Researcher: How can a nanobody grip a site where charged side chains, small hydrophobic patches and exposed backbone lie side by side? The target is an RNA-binding protein from Rhodospirillum rubrum.

Target sequence: MCMAKVVLTKADGGRVEIGDVLEVRAEGGAVRVTTLFDEEHAFPGLAIGRVDLRSGVISLIEEQNR

Starting nanobody: QVQLVESGGALVQPGGSLRLSCAASGFTISGSRVRWYRQAPGKEREWVAGMNLILGRASYEDSVKGRFTISRDDARNTVYLQMNSLKPEDTAVYYCNVHTDRNYWGQGTQVTVSS

This is the structural model for those sequences.
Amino acid sequence: MCMAKVVLTKADGGRVEIGDVLEVRAEGGAVRVTTLFDEEHAFPGLAIGRVDLRSGVISLIEEQNR
Amino acid sequence: QVQLVESGGALVQPGGSLRLSCAASGFTISGSRVRWYRQAPGKEREWVAGMNLILGRASYEDSVKGRFTISRDDARNTVYLQMNSLKPEDTAVYYCNVHTDRNYWGQGTQVTVSS
């Protein structure tokens, strides 16, 4: 459980994974992810769906596109 | 210079087709959420269709489902709205919204469906 990761599944079944996650923020209709290496990732229209504390996995899900 | 430009609006007969374009410059569209809205005279702007380009999933307002299709061309930094089986009720100014780190709006493109 040293470092969290963020995951999401595309419509085609492809998986996106971001490792070494330090912070996940849900704000302004987007999820923002900050990594150990000061990388910032923005995911407009997504929300935090599940946080699995045993595995350290944070799953993102799609919000309504309205 | 950051810009979002809709195009492709025209006058067409009922039953006709149009393809609207939403082209971005000064920022990359592929990691965004794109939505199409429309506003008829004297009415409030209404949501028509949306696509989260990260996930590749589109959704549509019930009255346009099966007639309108969102598509994308990442190489051209552009999203399209293909509109088929057009009806007089589809007459409106169509707006593209692109949500990245902020929200961008275009100026709109006029679609008129009339005999």
């Amino acid at each position: 459980m040293c470092m969290a990761k963020v995951v999401l599944t595309k419509a085609d079944g492809g998986r996106v994974e971001i490792g070494d996650v330090l912070e996940v923020r849900a704000e302004g209709g987007a999820v923002r992810v900050t990594t150990l290496f000061d990388e910032e990732h923005a995911f407009p229209g997504l929300a935090i769906g599940r946080v699995d504390l045993r595995s350290g996995v944070i799953s993102l899900i799609e919000e309504q596109n309205r | 210079q950051v810009q979002l430009v809709e195009s492709g609006g025209a006058l067409v007969q009922p039953g006709g087709s149009l393809r609207l374009s939403c082209a971005a410059s000064g920022f990359t569209i592929s990691g965004s959420r794109v939505r199409w809205y429309r506003q008829a005279p004297g009415k409030e702007r209404e949501w028509v269709a949306g696509m989260n380009l990260i996930l590749g999933r589109a959704s549509y307002e019930d009255s346009v489902k099966g007639r309108f299709t969102i598509s994308r061309d990442d190489a051209r930094n552009t999203v399209y709205l293909q509109m088929n089986s057009l009806k007089p009720e589809d007459t409106a100014v169509y707006y593209c919204n692109v949500h990245t780190d902020r929200n961008y709006w275009g100026q709109g493109t006029q679609v008129t469906v009339s005999s």

Modeller: The structures and outcomes here are all computed, and only experiments could confirm them. Numbering runs sequentially along each chain, with no antibody scheme. Each variant is compared with its parent, the best design so far.

Researcher: I need a binder at least as good as the parent. Does R33K+L55Q clear that bar?

Modeller: No, it is predicted to fall far short. In the parent, CDR1's Arg33 rests against target Pro44, Gly45 and Asn65, and CDR2's Leu55 against target Leu46 and Glu62. The variant has no reliable pose, and neither mutation can be blamed alone.

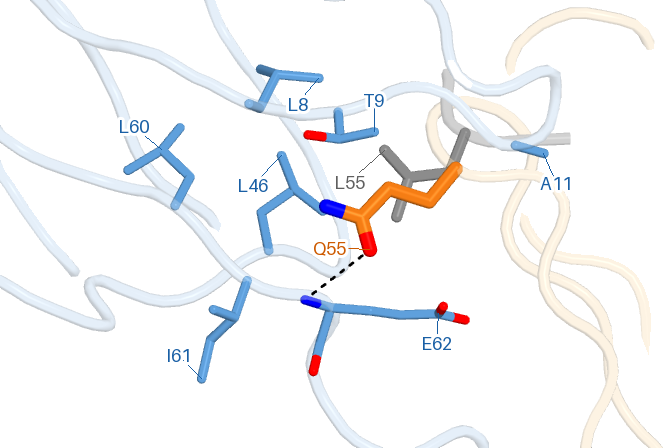
L55Q near target Ala11, Leu46 and Glu62, with the old side chain gray, the new one orange and the target blue. Dashes in these pictures mark polar contacts in a single prediction; the text follows the consensus of the predictions, so the two can differ.

Researcher: Does L55R hold the target more tightly?

Modeller: Seemingly not; its modelled grip loosens greatly. Arginine could in principle pair with target Glu62, but no convincing arrangement emerges. A long, charged side chain may suit neighbouring Leu46 poorly.

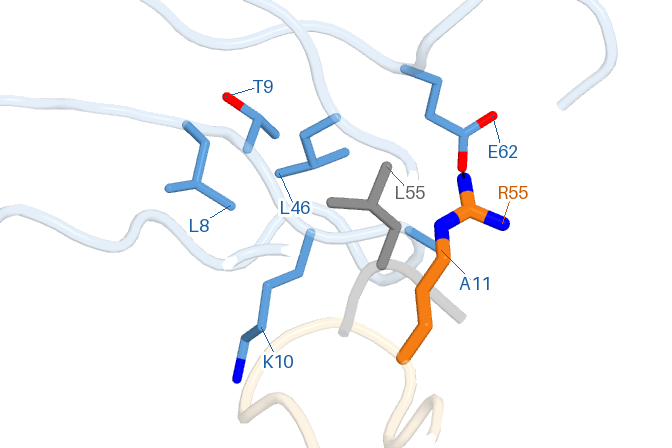
L55R beside target Lys10, Leu46 and Glu62.

Researcher: Is R33H+N52H a stronger or weaker binder than the parent?

Modeller: Much weaker, by prediction. CDR2's Asn52 normally hydrogen-bonds to the backbone of target Pro44. A bulkier ring might disturb that bond, though the new contacts are uncertain and Arg33 changes too.

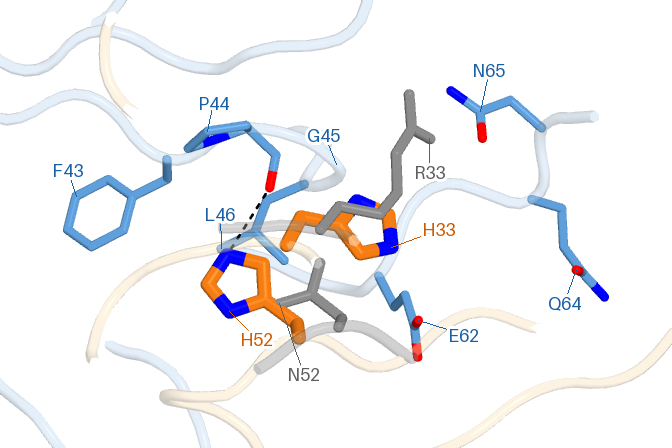
R33H+N52H around target Pro44, Gly45 and Asn65.

Researcher: Would L55F+H99E improve, impair or maintain binding?

Modeller: It is expected to impair it severely. CDR3's His99 hydrogen-bonds to the backbone of target Gly28 and touches Gly29 and Pro44. Losing that ring or enlarging binder Leu55 could be responsible; no dependable pose separates the two.

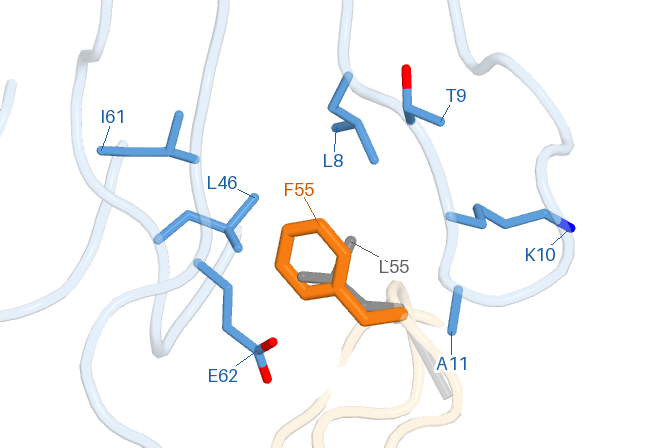
L55F near target Ala11, Leu46 and Glu62.

Researcher: How does R33Y+R35K affect the thermodynamic favourability of binding?

Modeller: It goes down in the prediction. CDR1's Arg35 lies against target Asn65 and Arg66, hydrogen-bonding to the latter's backbone. Lysine keeps the charge but lacks arginine's branched hydrogen-bonding group. That may matter, as may the tyrosine, but their placement is unclear.

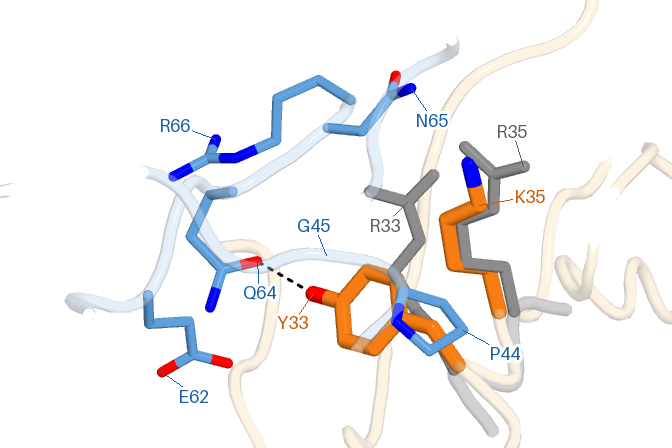
R33Y+R35K beside target Pro44, Asn65 and Arg66.

Researcher: Is it fair to say L55W+H99W outperforms the parent?

Modeller: No, it is predicted to underperform badly. Tryptophans replace the side chains facing target Leu46 and Pro44. Crowding is plausible, although no trustworthy structure shows it.

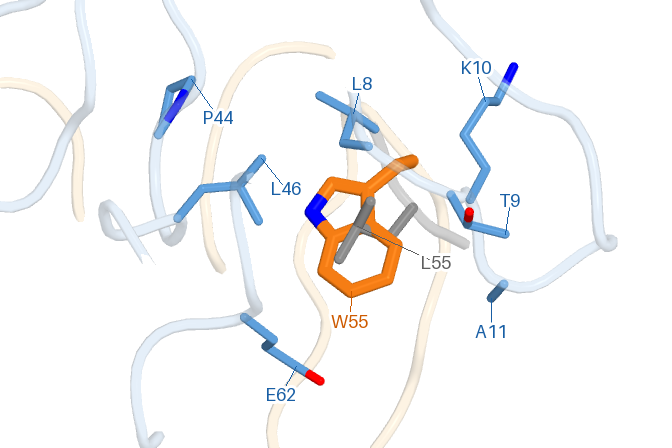
L55W near target Pro44, Leu46 and Glu62.

Researcher: Does R33T at least match the parent?

Modeller: No, its computed binding falls far below. Threonine may be too short to cover target Pro44, Gly45 and Asn65 as arginine does, but its own contacts are unresolved.

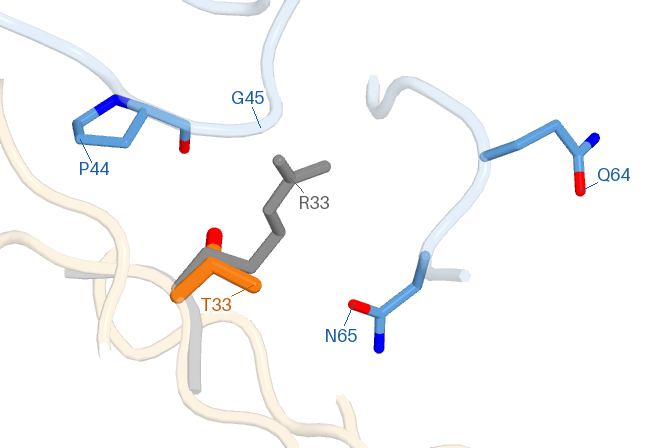
R33T beside target Pro44, Gly45 and Asn65.

Researcher: Does R33L+D101L grip more tightly?

Modeller: Seemingly yes: predicted binding improves, and this becomes the parent. Binder Leu33 keeps only the contact with target Asn65, which framework Trp47 stops touching. In CDR3, Asp101 had a backbone hydrogen bond with target Arg32; Leu101 instead nestles against Arg32 and Ala42. Burying their nonpolar atoms may help, but the gain belongs to the pair of mutations.

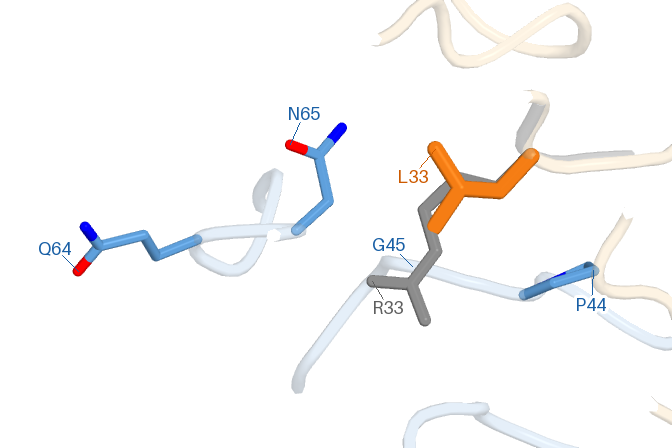
R33L near target Pro44, Gly45 and Asn65.

Researcher: Is I54A stronger or weaker than this new parent?

Modeller: Weaker, as modelled. CDR2's Ile54 sits against target Phe43, whereas alanine only grazes Phe43 and Lys10. The aromatic ring probably needs a larger hydrophobic partner than a methyl group.

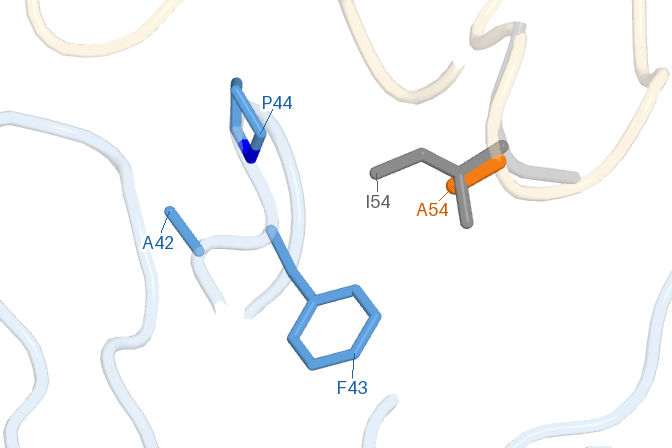
I54A beside target Ala42, Phe43 and Pro44.

Researcher: What is your estimate for L33R+L55F?

Modeller: Predicted binding is heavily impaired, with no settled pose. The starting nanobody accommodates Arg33, so suspicion falls on the rigid phenylalanine beside target Leu46, though its effect is not isolated.

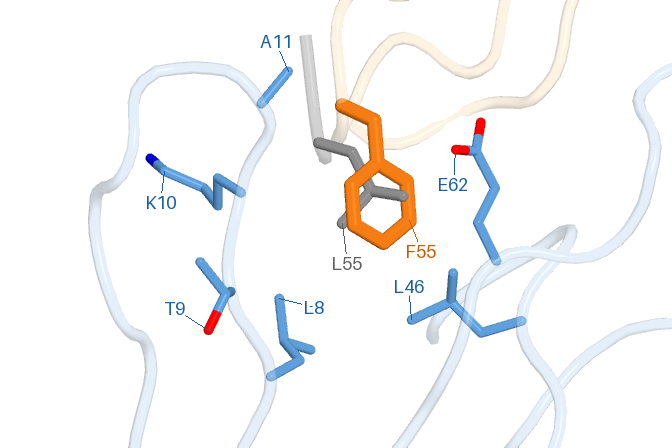
L55F among target Lys10, Leu46 and Glu62.

Researcher: What does S32I+L55Y do to the favourability of binding?

Modeller: It is computed to drop sharply. CDR1's Ser32 only brushes target Pro44, while binder Leu55 shares a backbone hydrogen bond with target Ala11. Added bulk at either position might displace a loop, but the resulting geometry is unknown.

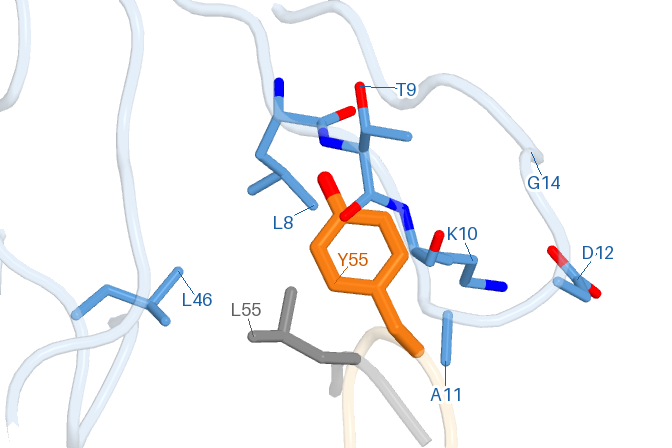
L55Y laid onto the parent's pose, near target Lys10, Ala11 and Leu46.

Researcher: Does N52S+L55W outperform the parent?

Modeller: No, it is predicted to do far worse. Serine may not reach the backbone of target Pro44 as asparagine does, and tryptophan again brings bulk toward Leu46. Without a credible pose, both remain guesses.

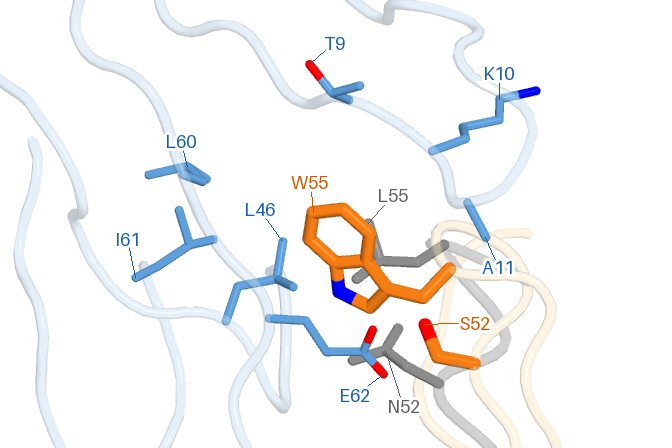
N52S+L55W around target Ala11, Leu46 and Glu62.

Researcher: Is R57Q+L101I at least as good as the parent?

Modeller: No, it falls short in the prediction. CDR2's Arg57 forms a salt bridge with target Glu62; neutral glutamine loses it while still touching Ala11. Binder Ile101 keeps target Arg32 but loses Ala42. Either loss could contribute.

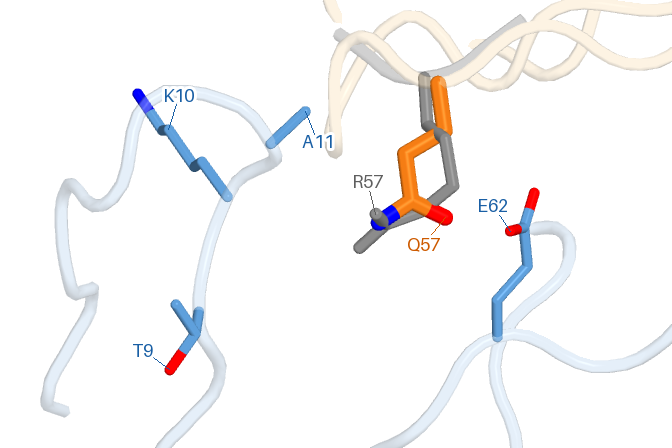
R57Q beside target Ala11 and Glu62.

Researcher: Does N52L+R57P tighten the hold?

Modeller: Seemingly not; the modelled hold is far looser, with no clear placement. These side chains cannot supply the hydrogen bond to target Pro44 or the salt bridge to Glu62, and proline may also distort CDR2.

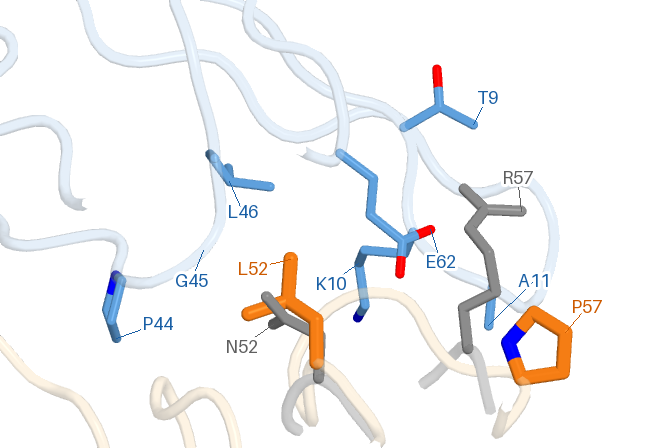
N52L+R57P near target Ala11, Pro44 and Glu62.

Researcher: Is R57I stronger or weaker?

Modeller: Weaker, by prediction. Isoleucine touches target Ala11 and Glu62 but cannot form arginine's salt bridge. This single mutation suggests that contact alone does not replace the charge pairing.

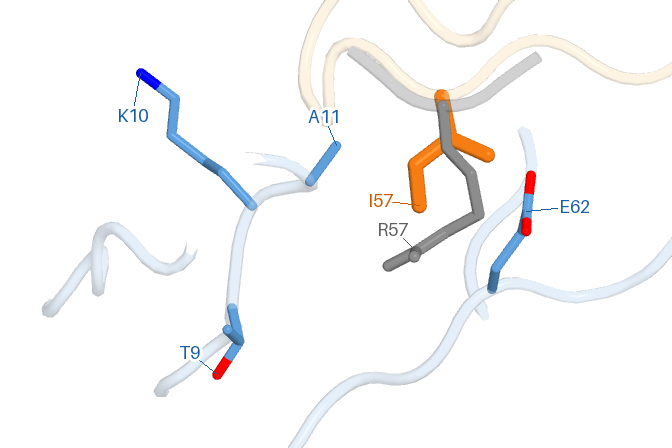
R57I beside target Ala11 and Glu62.

Researcher: Would R35Y improve, impair or maintain binding?

Modeller: It is expected to impair it greatly. In this parent, Arg35 leans on target Arg66, at the chain's end. A stiff ring may fit there less well than flexible arginine, but the variant's contacts are too uncertain to explain the drop.

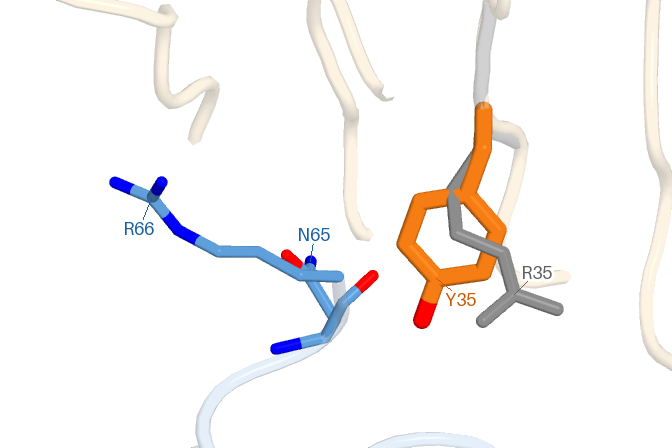
R35Y laid onto the parent's pose, beside target Asn65 and Arg66.

Researcher: How does L55V affect the favourability of binding?

Modeller: It goes up greatly in the prediction, and this becomes the parent. Valine keeps the backbone hydrogen bond with target Ala11 and the contact with Glu62, trading Leu46 for Lys10. Binder Ile54 gains target Leu8, while binder His99 no longer packs against target Gly29. A shorter, beta-branched residue favours an extended backbone and may let CDR2 settle closer.

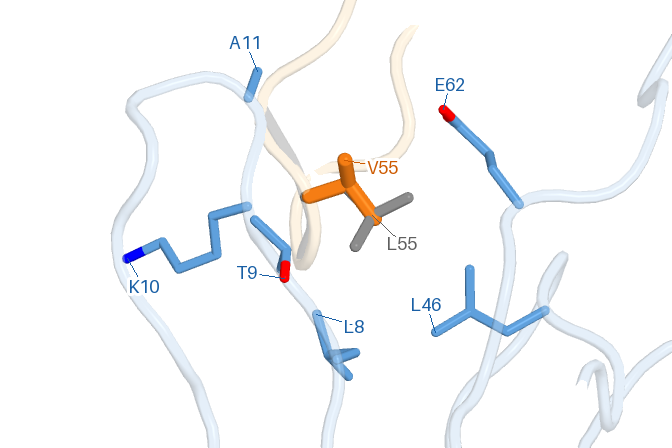
L55V among target Leu8, Lys10, Ala11, Leu46 and Glu62.

Researcher: Would you say V55D+L101V outperforms that parent?

Modeller: No, its computed binding is far poorer and its pose undetermined. Aspartate would put negative charge near target Glu62, and valine may not span Arg32 and Ala42 as leucine does. Their effects cannot be separated.

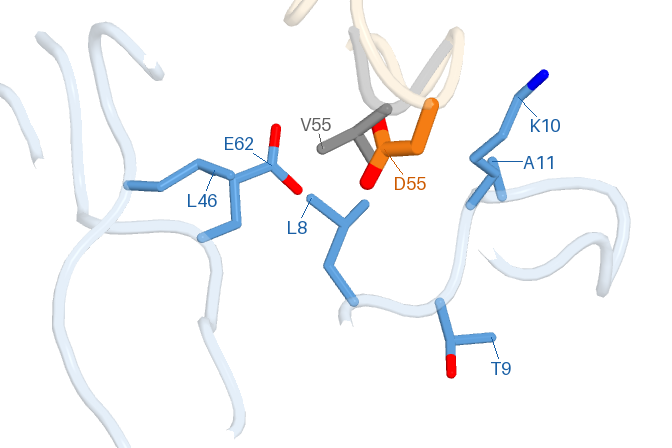
V55D laid onto the parent's pose, near target Lys10, Ala11 and Glu62.

Researcher: Does R57L clear the bar set by the parent?

Modeller: No, it is predicted to fall short. Leucine still touches target Ala11 but loses Glu62 and the salt bridge, again suggesting that the charge matters. Binder His99 also loses its hydrogen bond to target Gly28.

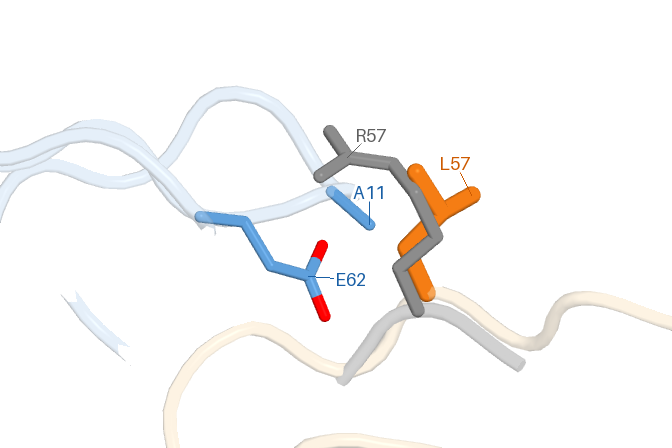
R57L beside target Ala11 and Glu62.

Researcher: Which design comes out best overall?

Modeller: The one carrying R33L+L55V+D101L. It is predicted to bind far better than the start, with moderate confidence in its interface.

Final sequence: QVQLVESGGALVQPGGSLRLSCAASGFTISGSLVRWYRQAPGKEREWVAGMNLIVGRASYEDSVKGRFTISRDDARNTVYLQMNSLKPEDTAVYYCNVHTLRNYWGQGTQVTVSS

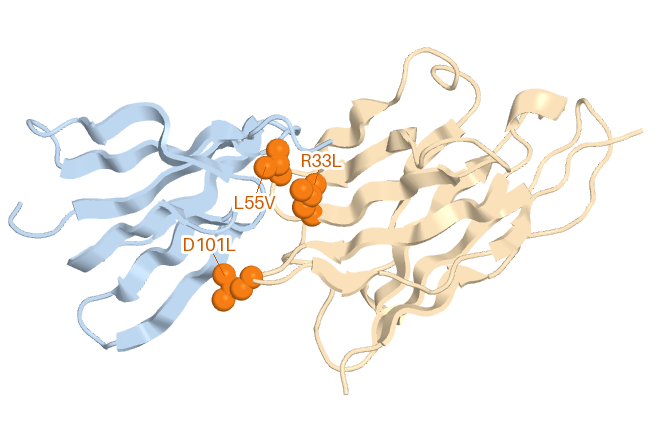
The final complex, with the target pale blue, the binder pale orange and the side chains from R33L+L55V+D101L as orange spheres.

Researcher: So what does this target want from a binder?

Modeller: The predictions favour a CDR2 with compact Val55 against target Lys10 and backbone-bonded to Ala11, a substantial hydrophobic Ile54 against target Leu8 and Phe43, and positive Arg57 paired with target Glu62. They also favour, as a pair, binder Leu33 against target Asn65 and binder Leu101 across target Arg32 and Ala42.

Polar side chains hydrogen-bond to the target's exposed backbone: binder Asn52 to Pro44, binder His99 to Gly28 and Gly29, and binder Arg35 and framework Tyr37 to Arg66, which framework Trp47 also touches.

In the binder, the predictions argue against shrinking Ile54 to alanine, neutralising Arg57, or placing threonine at 33, tyrosine at 35 or arginine at 55. Aromatic residues, glutamine and aspartate at 55 also look unfavourable, although each appears only alongside another mutation.